Interviewer: The target is the ATPase subunit of a bacterial ABC-type lipoprotein export system: MIFQQFNLIPSLDVGSNISFHARLAGRFDPVWEKSLVEALGIGELLARYPEQLSGGQQQRVAIGRTLAARPPLILADEPTGNLDEATADIVIDIMLRLTKSAQITLLLVTHSSRLAVKLDRRIALSGGKVSQ

The starting binder is a nanobody, numbered sequentially along its chain rather than by an antibody scheme: QVQLQESGGGLVQPGGSLRLSCAASGFTISTYFLRWYRQAPGEEREFVAFILGDGSLTNYADSVKGRFTISRDNGKNTLYLQMNSLKPEDTAVYFCVASTPYRPASWGQGTQVTVSS

In silico complex, binder last:
Amino acid sequence: MIFQQFNLIPSLDVGSNISFHARLAGRFDPVWEKSLVEALGIGELLARYPEQLSGGQQQRVAIGRTLAARPPLILADEPTGNLDEATADIVIDIMLRLTKSAQITLLLVTHSSRLAVKLDRRIALSGGKVSQ
Amino acid sequence: QVQLQESGGGLVQPGGSLRLSCAASGFTISTYFLRWYRQAPGEEREFVAFILGDGSLTNYADSVKGRFTISRDNGKNTLYLQMNSLKPEDTAVYFCVASTPYRPASWGQGTQVTVSS
Repeated sequence: MIFQQFNLIPSLDVGSNISFHARLAGRFDPVWEKSLVEALGIGELLARYPEQLSGGQQQRVAIGRTLAARPPLILADEPTGNLDEATADIVIDIMLRLTKSAQITLLLVTHSSRLAVKLDRRIALSGGKVSQ
Repeated sequence: QVQLQESGGGLVQPGGSLRLSCAASGFTISTYFLRWYRQAPGEEREFVAFILGDGSLTNYADSVKGRFTISRDNGKNTLYLQMNSLKPEDTAVYFCVASTPYRPASWGQGTQVTVSS
């Protein structure tokens, strides 16, 4: 599953955004979704729309949307590239902790050495080839 | 064989404190999503607090932020809820809840907390 940090559906509320990918995949689990909502601290926001959320809240909803489908693998390409450093650290830390707890593999692509060191393994690329 | 047993409930005056415990058996809490819920008479169960089993992430309902603290002791396989500045609105049966992404939630039997002047 590809993590998409800013592509919440504006016409859907938070609750409908979170369940969207899981329902399309036929993997919707209301007990798991409720656990994610509680873990992300967004339970009070379910009836709100994306425009009513802070950037950090929108990112938590996007994480919930991705994890609600219970994918075995998540591909994240610069998932915090549009966030300030402090907000980016919070979002990445939440993503890492939840994916580890759910036994989901995360593949993170980033320019940031600071974020890359938070993961279990790093593979450096130079000129499109593995350099280490 | 997953079992959760709450304790520490009781009667307390407004402004008082209580600490709830939830002893877990049949599983190791460090890999679980752990929560406290509460239910007042005639109402639905309400989320109170969340902690990852490794202690690394916590969240609270707005109604309890700053007053309640969720924690755990993985060596004792036990979940806690420290409740300070208690209000009559906190009167409920409190349940501990444990789940993983792949298993149904397990619920304790509940412990009564009564806040009365």

How does it sit?

Designer: Every structure and outcome here is a model's prediction, not a measurement. The nanobody lies across two helical stretches of the target, around residues 31–39 and 97–102. In CDR1, its F33 rests against target W32, S35, L98 and S101, while its R35 and framework Y37 engage target E38. CDR2 covers target E38, A39 and R97, and CDR3 reaches target W32 and A102.

Interviewer: Each mutant is compared with the baseline, the best design so far. What happens with A105G, in CDR3?

Designer: The alanine has no steady contact with the target. Without its methyl group, the modelled interface improves greatly, and this mutant becomes the baseline. Glycine makes no steady contact either, but binder P104 now meets target V31, binder Y102 meets target W32, and binder D62 gains a backbone hydrogen bond to target E44. Glycine's small size or flexibility probably lets the loop settle closer.

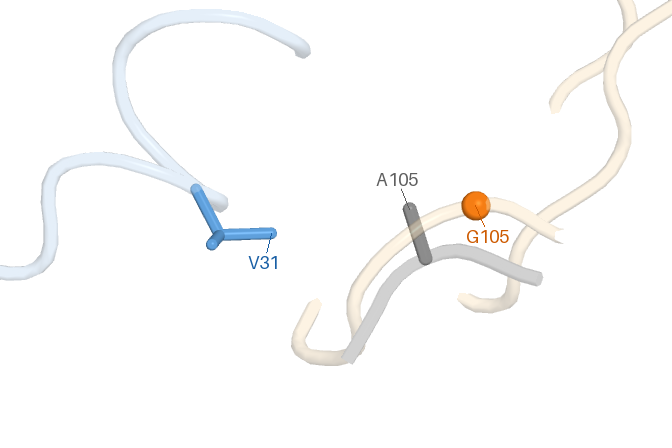
Binder A105G near target V31, with the old side chain in gray, the new residue in orange and the target in blue. Each close-up shows one of several predicted models, with close polar atoms joined by dashes; a bond that most other predictions lack is treated as absent in the text.

Interviewer: What about R35L, F50V and S99A together?

Designer: Binder R35 forms a hydrogen bond to target S35 and a salt bridge with E38. Binder F50 lies against target E38 and A39, and binder S99 grazes target S35. Predicted binding is improved, and all three swaps are kept. The pose shifts: leucine and valine cover the same residues as their predecessors, while alanine meets target V31 and W32. Binder F33 extends to target L36 and A39, and binder T31 reaches target Q103. Smaller nonpolar side chains may allow a fit that outweighs losing the salt bridge and the hydrogen bonds from binder Y37 and N59, but no single swap can be credited.

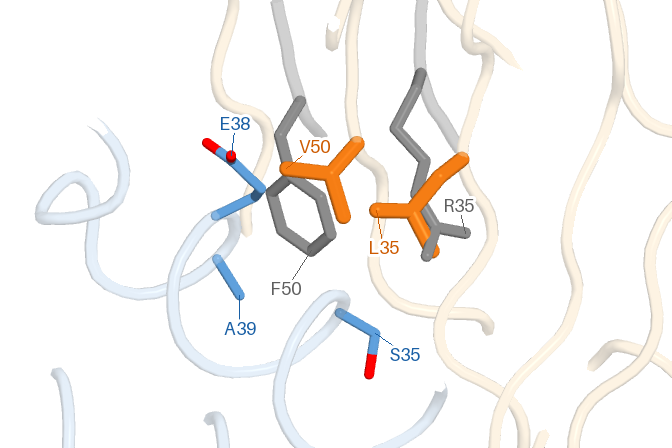
Binder F50V and R35L beside target S35, E38 and A39.

Interviewer: And L35D at one of those positions?

Designer: The leucine sits against target S35 and E38. This mutant comes out far behind in the prediction, with no reliable pose. Aspartate would put a negative charge beside target E38, so repulsion is a likely cause. Neither arginine nor leucine has that problem.

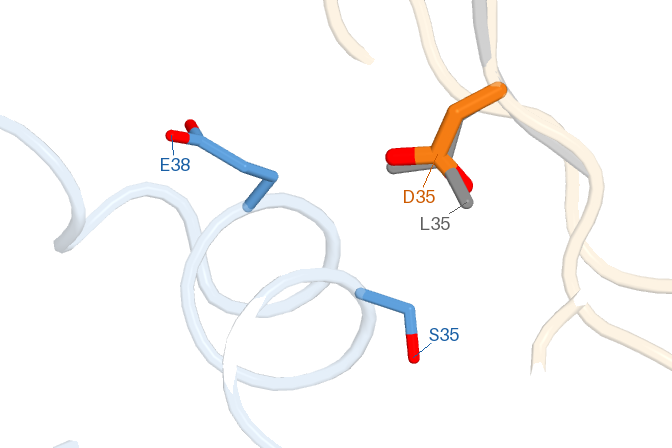
Binder L35D laid onto the baseline pose, with target S35 and E38.

Interviewer: What does Y102R do in CDR3?

Designer: The tyrosine hydrogen-bonds to the backbone of target A102 and Q103, and also leans on Q103. The mutant is a better predicted binder and becomes the baseline. Arginine keeps the bond to the target's A102 backbone and also bonds to Q103. A flexible, positive hydrogen-bond donor plausibly suits the exposed carbonyls where this helix ends.

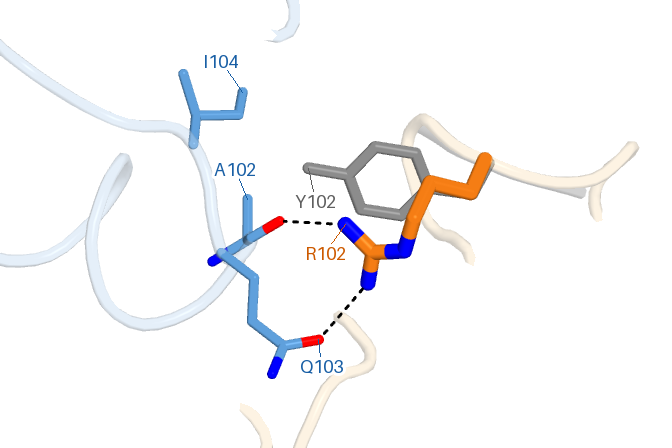
Binder Y102R with target A102, Q103 and I104.

Interviewer: How does V97W fare?

Designer: This valine, at the base of CDR3, only brushes target V31. The modelled interface deteriorates sharply. Tryptophan does press against target V31, but binder A99 loses target V31 and W32, and binder F33 loses target A102. The large ring seems to prop the surfaces apart.

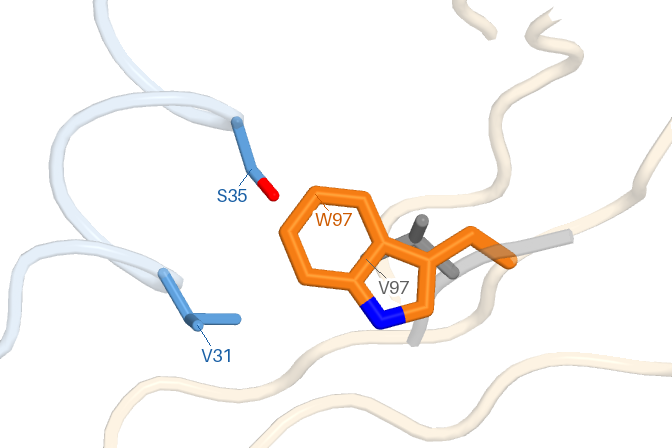
Binder V97W near target V31 and S35.

Interviewer: And T100S, further along the loop?

Designer: The threonine makes glancing contact with target W32. Predicted binding is essentially unchanged, so the baseline stays. Serine skims target D29 and W32. Binder G53 gains a backbone hydrogen bond to target S101, while binder F33 and P101 lose some packing. These changes may roughly cancel.

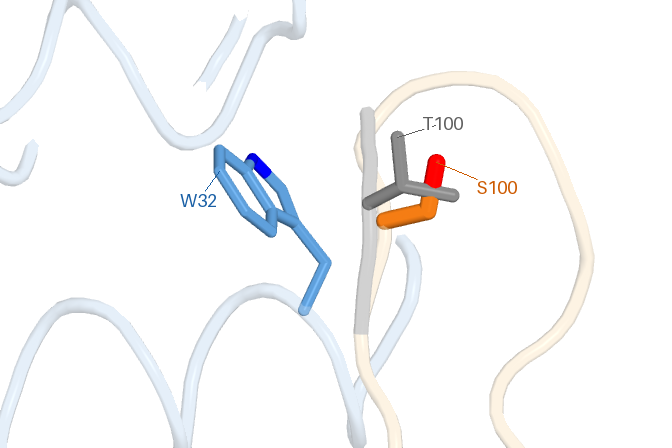
Binder T100S beside target W32.

Interviewer: What comes of R103H?

Designer: The binder's arginine hardly reaches target D29. The mutant comes out level in the prediction and is not kept. Histidine is just as marginal there, which suggests that arginine's charge contributes little despite the nearby acid.

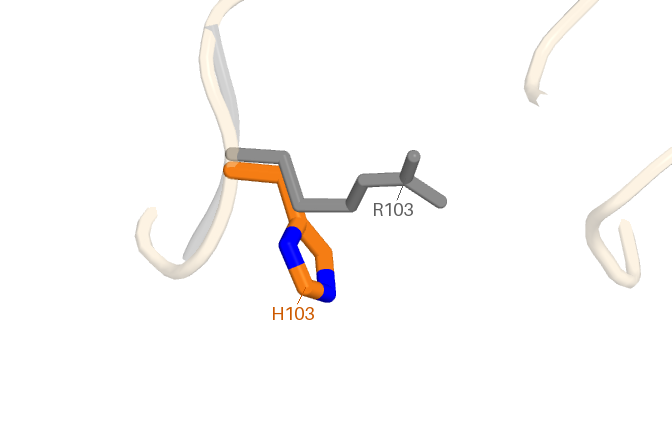
Binder R103H, with no target residue close enough to be drawn.

Interviewer: Back at position 105, what about G105Q?

Designer: The glycine lies just within reach of target D29 and V31. Predicted binding is greatly reduced. Glutamine settles against target V31, but binder A99 loses target V31 and W32, and binder P101 loses target I104. Since glycine also outperforms alanine, this position appears to favor having no side chain.

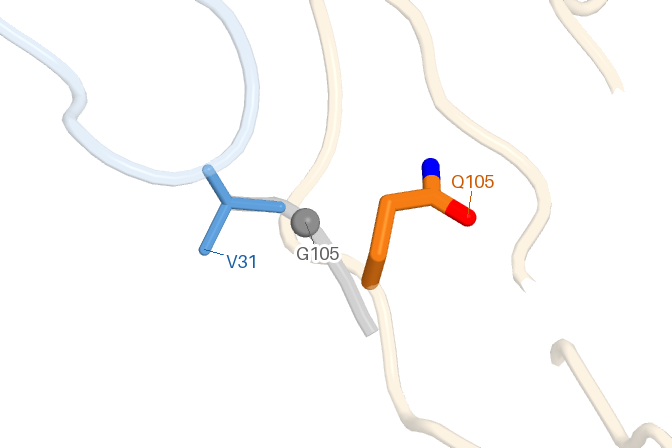
Binder G105Q beside target V31.

Interviewer: Take F33Y, D54E and R102Y as a group.

Designer: Binder F33 nestles among target W32, S35, L36, A39, L98, S101 and A102. Binder D54 grazes target S101, and binder R102 bonds to target A102 and Q103. This is a much poorer predicted binder, and no trustworthy pose emerges. Earlier baselines dock with tyrosine at 102, so that reversal is unlikely to explain everything. Forcing a hydroxyl into the largely nonpolar site around binder F33 is a plausible cause, though the swaps are not separated.

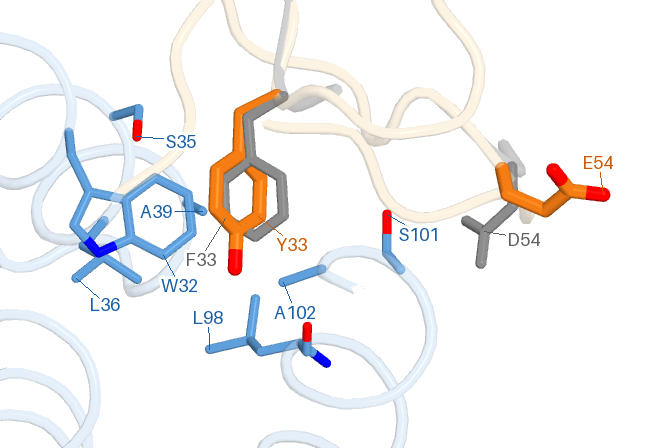
Binder F33Y and D54E laid onto the baseline pose, with target residues including W32, L36, L98 and S101.

Interviewer: What about L52I, L57R and N59K, all in CDR2?

Designer: Binder L52 contacts target R97, L98 and S101, binder L57 covers target A39, and binder N59 hydrogen-bonds to the backbone of target E38. The mutant falls far behind in the prediction, without a dependable pose. Isoleucine branches closer to the backbone, and two long positive side chains arrive on a loop that faces target R97. Shape, charge or both could be responsible.

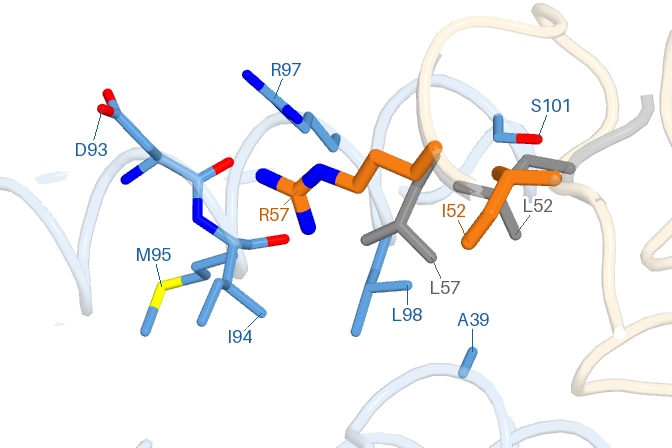
Binder L52I and L57R laid onto the baseline pose, with target residues including A39, R97, L98 and S101.

Interviewer: How about T28S, in CDR1?

Designer: The threonine makes no lasting contact with the target. The modelled interface is about as good as before, and the baseline stands. Serine makes none either, so the position seems to lie outside the interface.

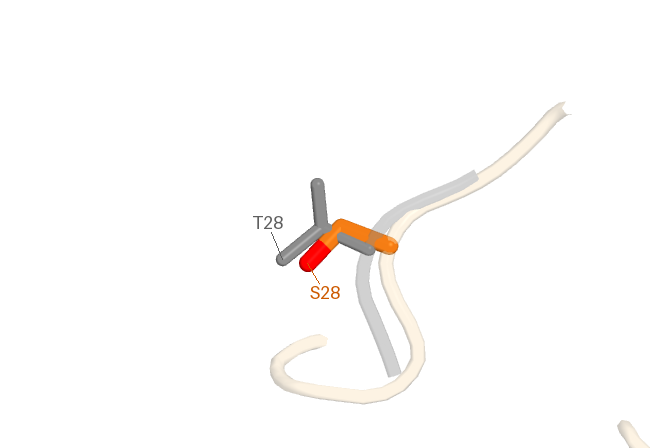
Binder T28S, with no target residue near enough to be drawn.

Interviewer: And S56W?

Designer: This CDR2 serine rests on target R97 and hydrogen-bonds to it through backbone. Predicted binding is strongly reduced. Tryptophan still contacts target R97, but the hydrogen bond disappears, as does binder L52's contact with that arginine. Aromatic rings often pair well with arginine, yet here the bulk probably disrupts a close fit.

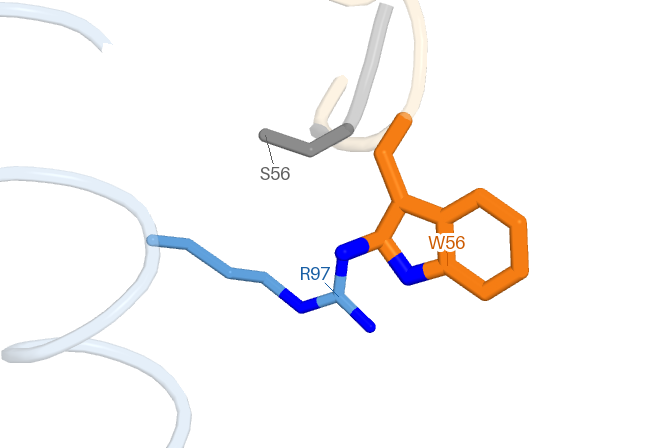
Binder S56W beside target R97.

Interviewer: What happens with D54N, A98V and R103Q?

Designer: Binder D54, A98 and R103 only skim target S101, V31 and D29, respectively. The modelled interface deteriorates markedly. Asparagine and glutamine keep those faint contacts, while valine has no steady one. Binder G105 gains a backbone hydrogen bond to target D29, and binder F33 loses target S101. These small changes do not explain so large a drop.

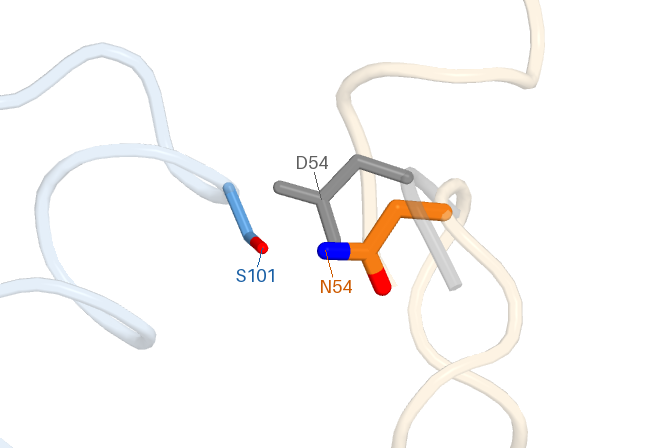
Binder D54N near target S101.

Interviewer: Suppose L35R and V50F restore the starting residues, alongside A99T.

Designer: Binder L35 and V50 together cover target S35, E38 and A39, and binder A99 contacts target V31 and W32. The result is a far poorer predicted binder. The salt bridge to target E38 returns, along with the original hydrogen bonds from binder R35, Y37 and N59. Threonine bonds to target S35 instead of packing against V31 and W32. Binder T31 loses target Q103, and binder F33 loses target A102. The extra polar contacts apparently fail to repay the lost fit, though this again tests the three positions as a set.

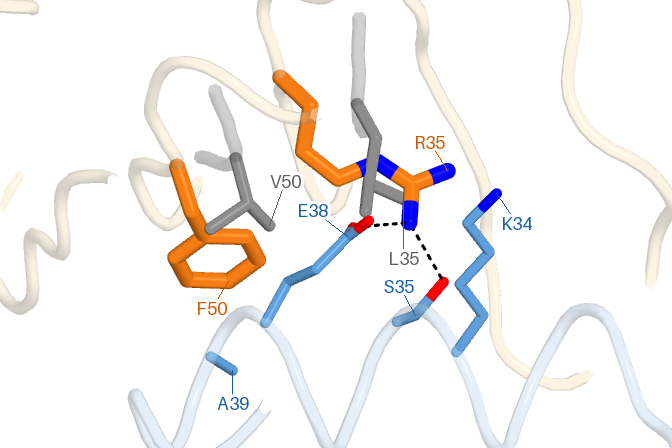
Binder L35R and V50F with target K34, S35, E38 and A39.

Interviewer: What does S30Y do?

Designer: This CDR1 serine has no stable contact with the target. Predicted binding is about the same, and the swap is not kept. Tyrosine finds no partner either, so its bulk is presumably tolerated because it stays clear of the interface.

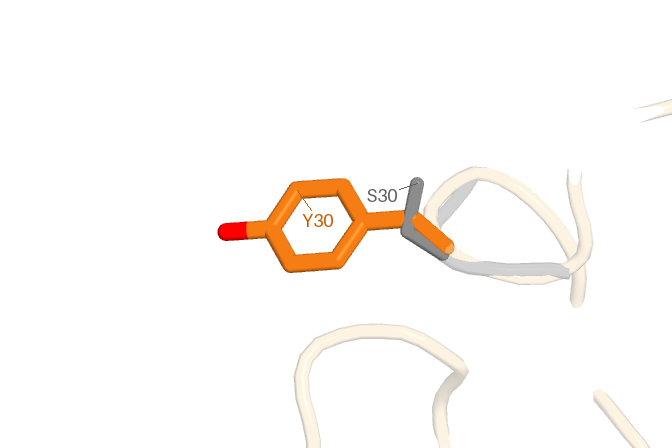
Binder S30Y, with no target residue close enough to be drawn.

Interviewer: Which design is best overall?

Designer: The one carrying R35L, F50V, S99A, Y102R and A105G. It comes out far ahead of the start in the prediction, with a confidently modelled interface.

Its sequence is: QVQLQESGGGLVQPGGSLRLSCAASGFTISTYFLLWYRQAPGEEREFVAVILGDGSLTNYADSVKGRFTISRDNGKNTLYLQMNSLKPEDTAVYFCVAATPRRPGSWGQGTQVTVSS

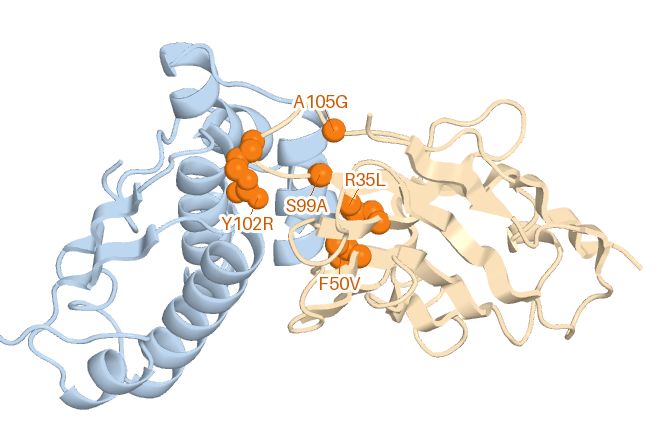
The final complex, with the target in pale blue, the binder in pale orange and the side chains that differ from the start as orange spheres.

Interviewer: So what does this target want from a binder?

Designer: The predictions favor a close, largely nonpolar fit across the two helices. Binder F33 makes the broadest contact, supported by L52 against target R97, L98 and S101, and by P101 against target W32, R70, A102 and I104. Compact nonpolar residues at binder 35, 50 and 99 are favored as a set, covering target V31, W32, S35, E38 and A39. Around that patch, the predictions favor arginine at binder 102 to hydrogen-bond at the helix end, a small serine at 56 against target R97, and glycine at 105.

They disfavor an acid at binder 35 beside target E38, and added bulk at binder 56, 97 or 105, where the larger side chain's contact comes at the expense of its neighbors. Combinations that alter binder F33, or L52, L57 and N59, also fare badly. The single swaps at binder 28, 30, 100 and 103 make little difference to predicted binding.